The target is a histidine phosphatase family protein, or possibly one domain of it.

Target sequence: MKVNVFLLRHAKVDGAAALYGHTDVGVKAEQNNQALQALLSESLNVSRVISSPLSRCMNLAKPFSEQSGIELSIEPAFAEMDFGDYDGVPFDRMSKKEWQTLEPFWSTPATCQLPNAETLDDFHLRVSKAWQQLIQTNQHTLLVCHGGVIRQILADVLGLDWRNPKLYAALAIGNATVTHLQFDSRYPMMINVKVIGQPIASFTLMG

Starting minibinder sequence: GGLTLVEFVKRAYRLYRRYRRAGGRANGELPFELRDHVFAVVYFIDWEDTLEALEELKDEPDHKEFVEALRRLRNR

Predicted structure:
């Protein structure tokens, strides 16, 4: 009847300060292990795990699936935005010219495309489509994904302007946090946001 | 290579100190390099991680003015 969807942002990346989209950077092992132990020790009421294909998500989703016995599937549409030529490039290595190219993206991301990057429109479309397919299954789900993806889903659920840069700057979705959404299977377009960005170590199961 | 998130925020603070020592006003227009570091801190580094780095700087000169410069950009 009531369906629970938990959106989990991966643990903190183990790398330099940069835009990490499709660059397959790892995670800090200690935070990842703490999140895994918290998930395993809680009676998480989910029937499936869906994960972004990127290692920083799979490093949590795969061992959780293996140790809990809950089925895992990989959904490429939930990968983070591809930042193209700027993806994974440390901010402190950027030249003055590169910073000038990056500046419009920060303030007007919907109208700026970084070289060889995904547009914000295409990112929105693929995440929105995958999200709609997910909720149509009426399955209790753990989705292990990224800060940009969670913000896109929240924008869909709350009717927010996904083009507004404040969605990405002001909405706090921390690493190793859970955002809890809930809906009645009879009314899947009436989604309640129960929690935004709760650290998994303090997570309280909804069962 | 590359600075961690905390190191990057602290570098932005050191650039702000240099700007202030050079006569820059607390509410003035920031020079380009400093402005870009502040943009990265505001838009691409999680605010809670930024606040933790700023707590380590709380007793440093111009800390409050630096925090206000970040808040001003965040609210644009």
């Amino acid at each position: 009847m009531k369906v629970n969807v938990f959106l989990l942002r991966h643990a903190k990346v183990d790398g330099a300060a940069a835009l990490y989209g499709h660059t397959d950077v790892g995670v800090k092992a200690e935070q990842n292990n703490q999140a895994l132990q918290a998930l395993l020790s809680e009676s998480l009421n989910v029937s499936r795990v869906i994960s972004s294909p990127l290692s920083r998500c799979m490093n949590l989703a795969k061992p959780f699936s293996e140790q809990s016995g809950i089925e895992l599937s990989i959904e490429p549409a939930f990968a983070e935005m591809d930042f193209g030529d700027y993806d994974g490039v440390p901010f402190d290595r950027m030249s003055k010219k590169e910073w000038q190219t990056l500046e419009p993206f920060w303030s007007t991301p919907a109208t700026c495309q970084l070289p060889n990057a995904e547009t914000l429109d295409d990112f929105h479309l693929r995440v929105s489509k995958a999200w709609q397919q997910l909720i149509q299954t009426n399955q209790h789900t753990l989705l292990v994904c990224h800060g940009g993806v969670i913000r896109q889903i929240l924008a869909d659920v709350l009717g927010l302007d996904w083009r507004n840069p404040k969605l990405y700057a002001a909405l706090a979705i921390g690493n190793a946090t859970v955002t809890h959404l809930q809906f009645d299977s009879r009314y899947p377009m009436m989604i309640n946001v129960k929690v935004i960005g709760q650290p998994i170590a303090s997570f309280t199961l909804m069962g | 290579g590359g600075l961690t998130l905390v190191e990057f925020v602290k570098r932005a603070y050191r650039l702000y100190r240099r700007y202030r020592r050079a006569g820059g006003r607390a509410n003035g227009e920031l020079p380009f390099e400093l402005r870009d570091h502040v943009f990265a801190v505001v838009y691409f580094i999680d605010w809670e991680d930024t606040l933790e780095a700023l707590e380590e700087l709380k007793d440093e000169p111009d800390h409050k003015e630096f925090v206000e410069a970040l808040r001003r950009l965040r609210n644009r």

All structures and outcomes described here are computed predictions, plausible but untested by experiment.

If the binder is mutated from Leu3 to Arg, it is predicted to bind less strongly. In the starting design, this loop residue forms backbone hydrogen bonds with the target's Ala17 and Asp92 and rests against the latter. The variant cannot be placed reliably on the target, so the cause is uncertain, and Leu3 stays.

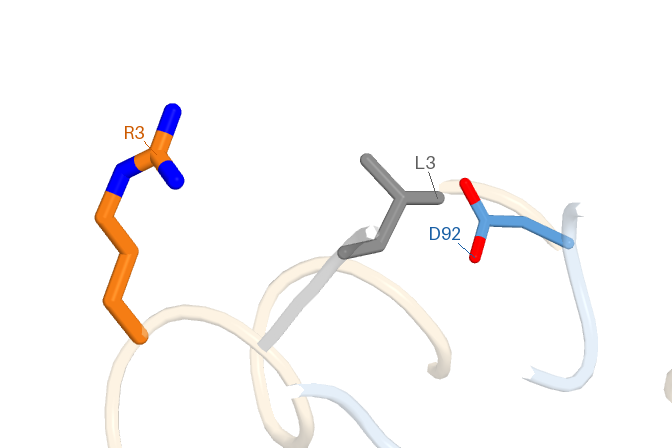
Leu3 to Arg near the target's Asp92, with the variant laid onto the earlier pose, the old side chain gray, the new one orange and the target blue. Each close-up shows one of several predicted models, with close polar atoms joined by dashes; only those that persist from model to model count as bonds in the text.

For Arg74 to Leu, in helix 4, the predicted effect on binding is unfavorable. The arginine hydrogen-bonds to the backbone of the target's Ala169 and lies against Ala170. A leucine side chain cannot donate that bond, which may matter, although the variant has no dependable bound structure in which to check. Arg74 is retained.

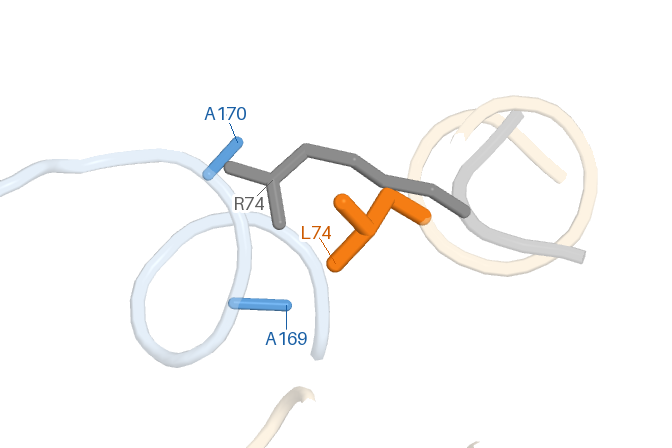
Arg74 to Leu beside the target's Ala169 and Ala170.

Asp36 to Tyr, in helix 2, is a large predicted gain for binding. The aspartate touches the target's Trp99 but holds its negative charge close to the target's Glu103. Tyrosine keeps the tryptophan contact, and probably helps both by removing the repulsion and by offering a broad aromatic surface. This variant becomes the best design so far.

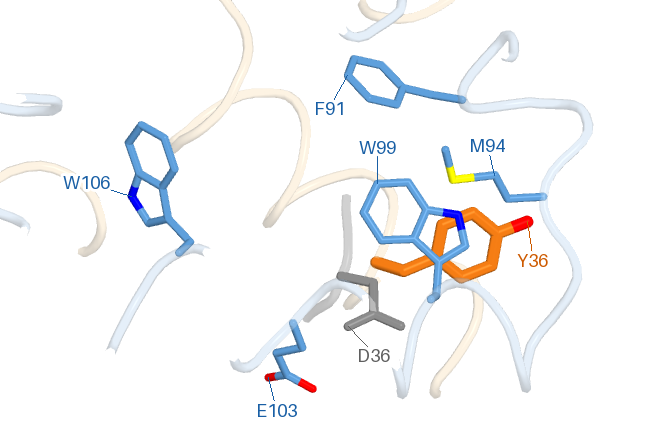
Asp36 to Tyr among the target's Phe91, Met94, Trp99, Glu103 and Trp106.

Together, Leu3 to Gly, Phe8 to Tyr and Arg11 to Leu are expected to make the binder far less sticky toward the target. Gly3 loses the loop's hydrogen bonds to the target's Ala17 and Asp92. In helix 1, Tyr8 keeps the contacts of phenylalanine, while Leu11 settles against Asp92, which arginine only grazed. The binder also shifts on the target. A more flexible, detached loop could be responsible, but no mutation is isolated here, and none is kept.

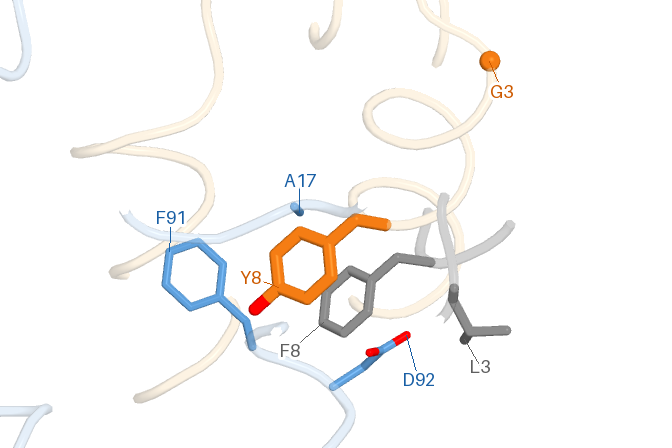
Phe8 to Tyr and Leu3 to Gly near the target's Ala17, Phe91 and Asp92.

If the best design so far receives Leu5 to Asn, Phe32 to Glu and Phe39 to Ala, it is predicted to bind more strongly. In helix 2, Phe32 lies against the target's Lys96, Trp99 and Gln100, whereas Glu32 forms a salt bridge with the lysine and a hydrogen bond with the glutamine, a plausible match for these polar groups. Ala39 keeps only the target's Trp106 of its former partners, while the binder's Tyr36 gains contact with the target's Gln100 and Glu103, perhaps using the freed space. In helix 1, Asn5 meets the target's Ala17 more fully than leucine did. All three mutations are carried forward, their separate contributions unknown.

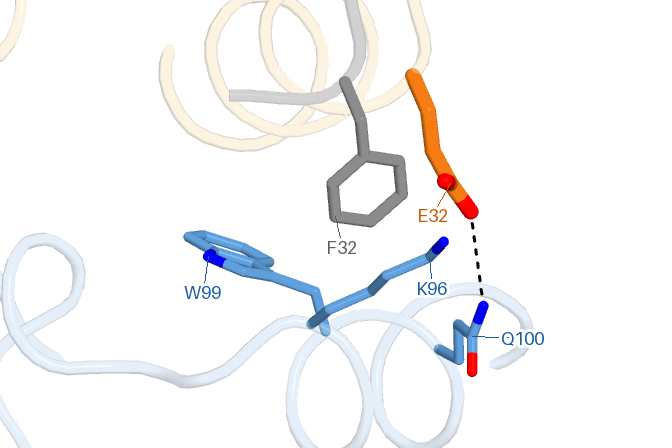
Phe32 to Glu beside the target's Lys96, Trp99 and Gln100.

For Phe8 to Asn, the computed verdict is strongly unfavorable. The phenyl ring sits against the target's Ala17 and Phe91, which the smaller, polar asparagine scarcely reaches. The binder's Asn5 and Ile45 also lose their respective contacts with those residues, suggesting that the ring supports the packing around it. Phe8 stays.

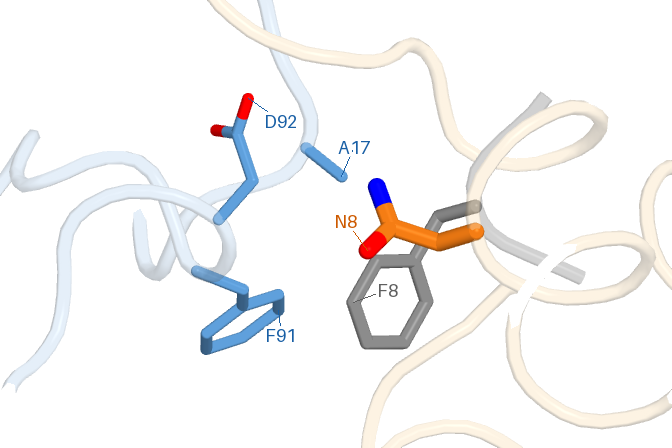
Phe8 to Asn near the target's Ala17, Phe91 and Asp92.

Tyr36 to Thr is a predicted loss for binding. Tyrosine now spans the target's Trp99, Gln100, Glu103 and Trp106, but threonine reaches only Trp99 and Glu103, and the binder's Glu32 loses its salt bridge. An uncharged side chain with a hydroxyl thus seems insufficient to replace the ring, and Tyr36 is retained.

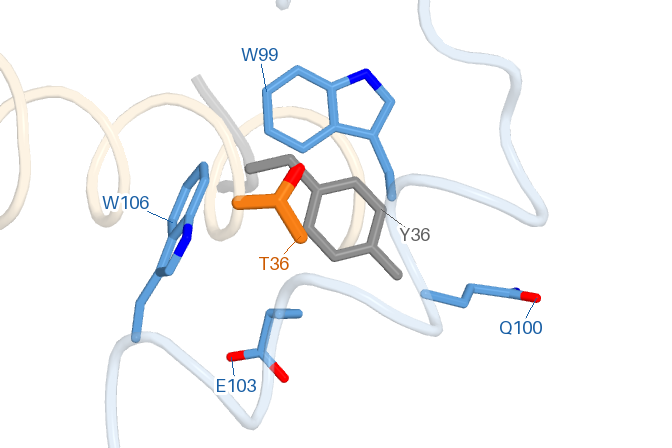
Tyr36 to Thr among the target's Trp99, Gln100, Glu103 and Trp106.

Thr4 to Tyr, in the N-terminal loop, renders the modelled binder less sticky. Threonine only brushes the target's Ala17, whereas tyrosine lies on its Gly15 and Ala16. The binder's Arg11 gains a salt bridge with the target's Asp92, but the binder's Leu3 loses its hold on both Ala17 and Asp92. The new contacts apparently do not repay the lost backbone hydrogen bonds, and the mutation is dropped.

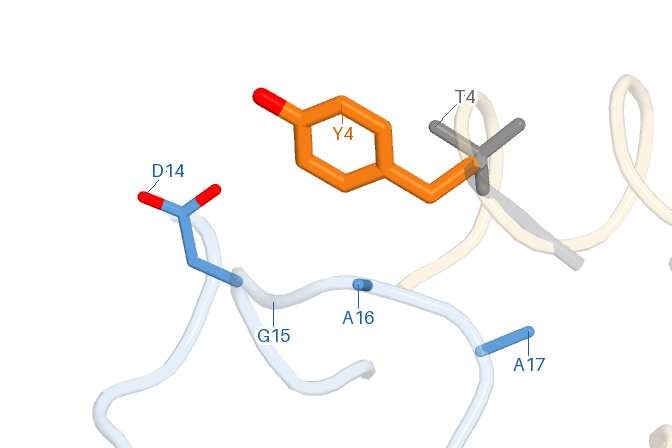
Thr4 to Tyr beside the target's Asp14, Gly15, Ala16 and Ala17.

If helix 2 is mutated from Val42 to Lys, the binder is expected to bind less strongly. Either side chain hardly reaches the target's Ala169, but in the variant the binder's Arg74 no longer rests on the target's Ala170. The added positive charge might disturb that arginine, though the contacts explain little. Val42 stays.

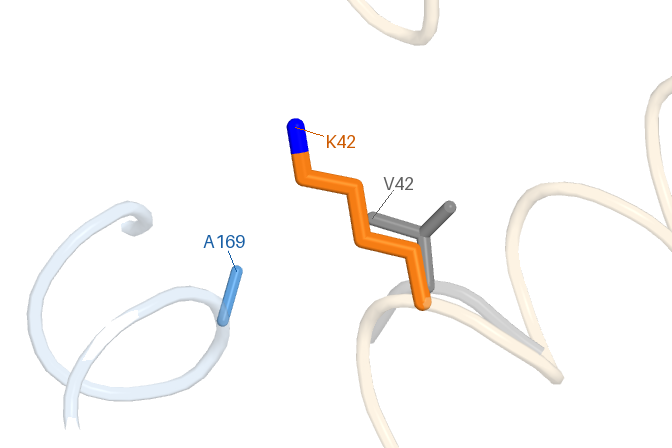
Val42 to Lys near the target's Ala169.

Ile45 to Trp, in the loop after helix 2, is computed to be highly unfavorable. Isoleucine touches the target's Phe91; tryptophan instead meets the target's Phe83, Gly148 and Tyr168, with a backbone hydrogen bond to Arg151. The bulky indole may be unable to fit where isoleucine sits, and a wider set of partners need not mean a better fit. Ile45 is kept.

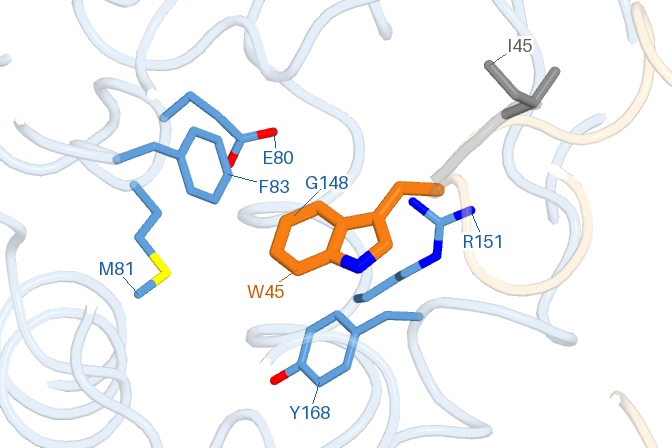
Ile45 to Trp near the target's Phe83, Gly148, Arg151 and Tyr168, with the old binder laid onto the new pose.

The combination of Leu15 to Ala, Glu48 to Asp and Asn75 to Arg is predicted to be binding-neutral. Position 15, in helix 1, has no persistent target contact in either form. Shortening residue 48, in helix 3, removes only a glancing touch on the target's Gly174, and residue 75, in helix 4, remains at the margin of the target's Lys166. These positions appear peripheral, and the mutations are not adopted.

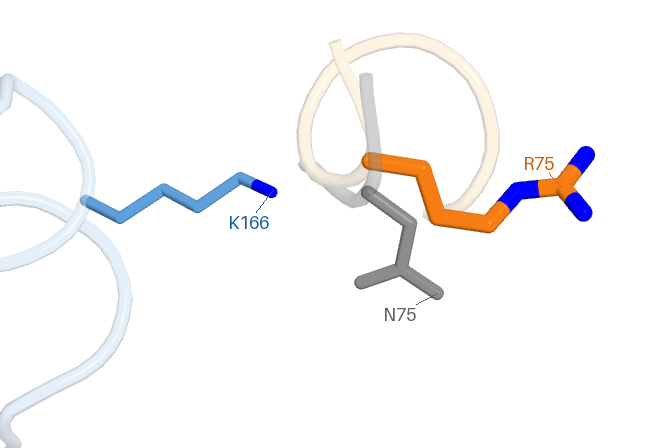
Asn75 to Arg near the target's Lys166.

Asp46 to Pro is expected to leave the binder less sticky. This loop aspartate forms a salt bridge with the target's Arg9, whereas proline makes no lasting contact, and the binder's Tyr43 also parts from the target's Pro165. Both the missing charge and proline's restriction of the backbone could contribute. Asp46 stays.

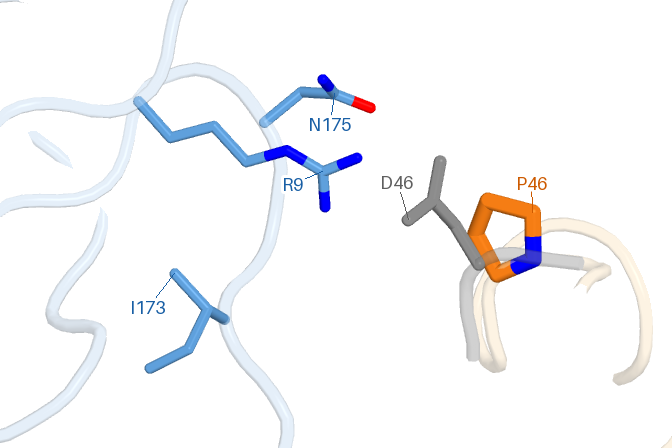
Asp46 to Pro near the target's Arg9, Ile173 and Asn175.

With Tyr36 to Arg, the binder is predicted to bind less strongly. Arginine might seem a natural partner for the target's Glu103, but no salt bridge appears, and of tyrosine's contacts only the target's Trp99 remains. Taken with aspartate and threonine, this suggests that the site rewards aromatic packing more than an opposite charge. Tyr36 is again retained.

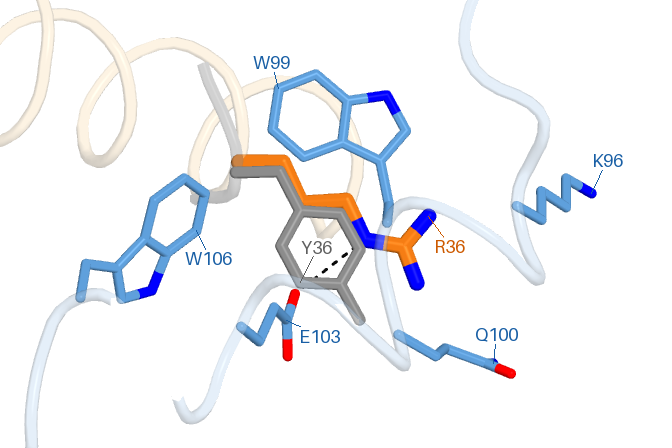
Tyr36 to Arg among the target's Lys96, Trp99, Gln100, Glu103 and Trp106.

For Leu73 to Glu, in helix 4, the predicted effect is favorable. Leucine has no consistent contact with the target, and glutamate merely skims the target's Trp106, so the contacts do not account for the gain. This variant becomes the best design so far.

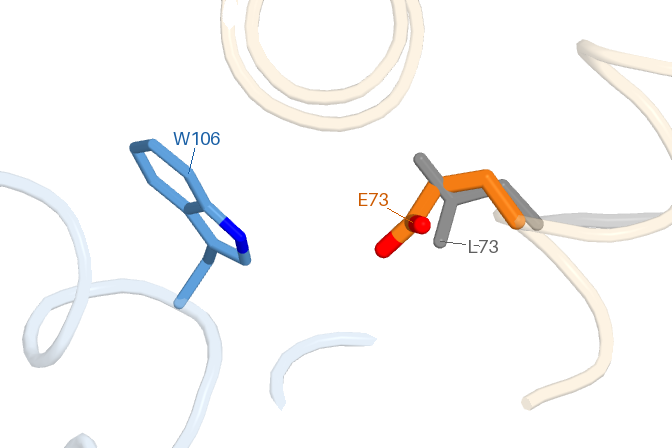
Leu73 to Glu near the target's Trp106.

Asn75 to Gly is computed to be neutral for binding. Both residues only graze the target's Lys166, as arginine did, so the side chain here seems to matter little. The mutation is not carried forward.

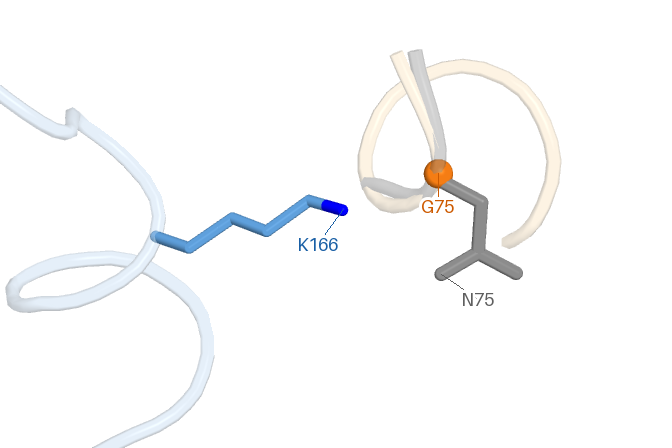
Asn75 to Gly near the target's Lys166.

Asp49 to Glu, in helix 3, makes the modelled binder neither more nor less sticky. Both acids form a salt bridge with the target's Lys12, and the longer glutamate also lies against it. Charge appears to count for more than length, and Asp49 stays.

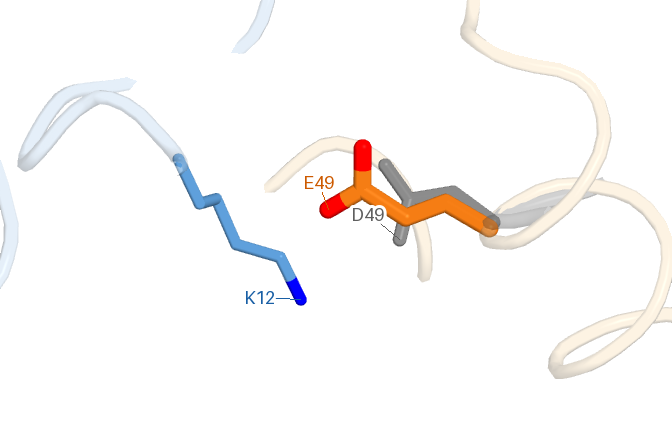
Asp49 to Glu beside the target's Lys12.

If helix 2 is mutated from Tyr43 to Trp, the binder is predicted to bind about as strongly. Tryptophan preserves the contacts with the target's Trp106, Pro165 and Ala169 and adds Lys166, while the binder's Phe44 reaches the target's Leu102. Either ring seems to cover this patch adequately, and Tyr43 is kept.

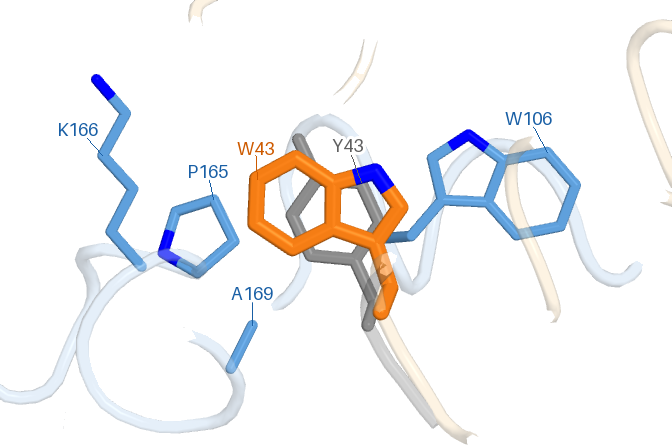
Tyr43 to Trp among the target's Trp106, Pro165, Lys166 and Ala169.

The best design overall carries Leu5 to Asn, Phe32 to Glu, Asp36 to Tyr, Phe39 to Ala and Leu73 to Glu. It is predicted to bind far better than the starting design, through a confidently modelled interface.

Final sequence: GGLTNVEFVKRAYRLYRRYRRAGGRANGELPEELRYHVAAVVYFIDWEDTLEALEELKDEPDHKEFVEALRRERNR

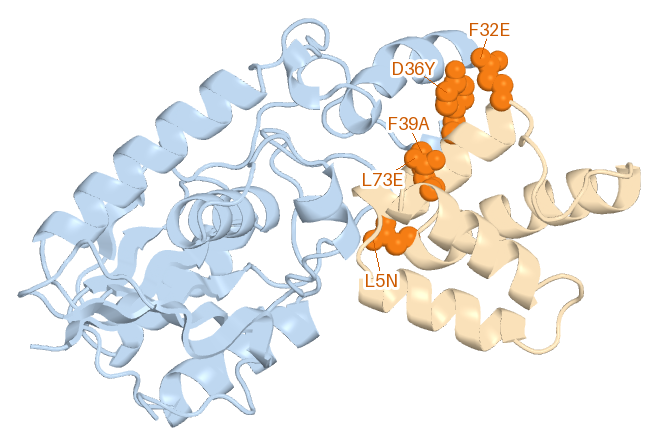
The final complex, with the target pale blue, the binder pale orange and the side chains that differ from the start as orange spheres.

The predictions favor a binder that covers the target's Phe91, Trp99 and Trp106 with aromatic side chains: phenylalanine at binder position 8, tyrosine at 36, and tyrosine or tryptophan at 43. The binder's Ile45 and Phe44 extend this surface, although the latter is never varied. Around it, the favored designs pair acids with the target's basic residues: Asp46 with Arg9, either acid at 49 with Lys12, and Glu32 with Lys96, the last supported only in combination with Asn5 and Ala39. They also keep the binder's Leu3 and Arg74, and prefer glutamate to leucine at 73 for reasons that remain unclear.

The predictions disfavor aspartate, threonine or arginine at binder position 36, a small polar residue at 8, lysine at 42, a bulky ring at 45 and proline at 46. They likewise weigh against mutations that cost the binder's N-terminal loop its backbone hydrogen bonds to the target's Ala17 and Asp92, even when new contacts form in exchange.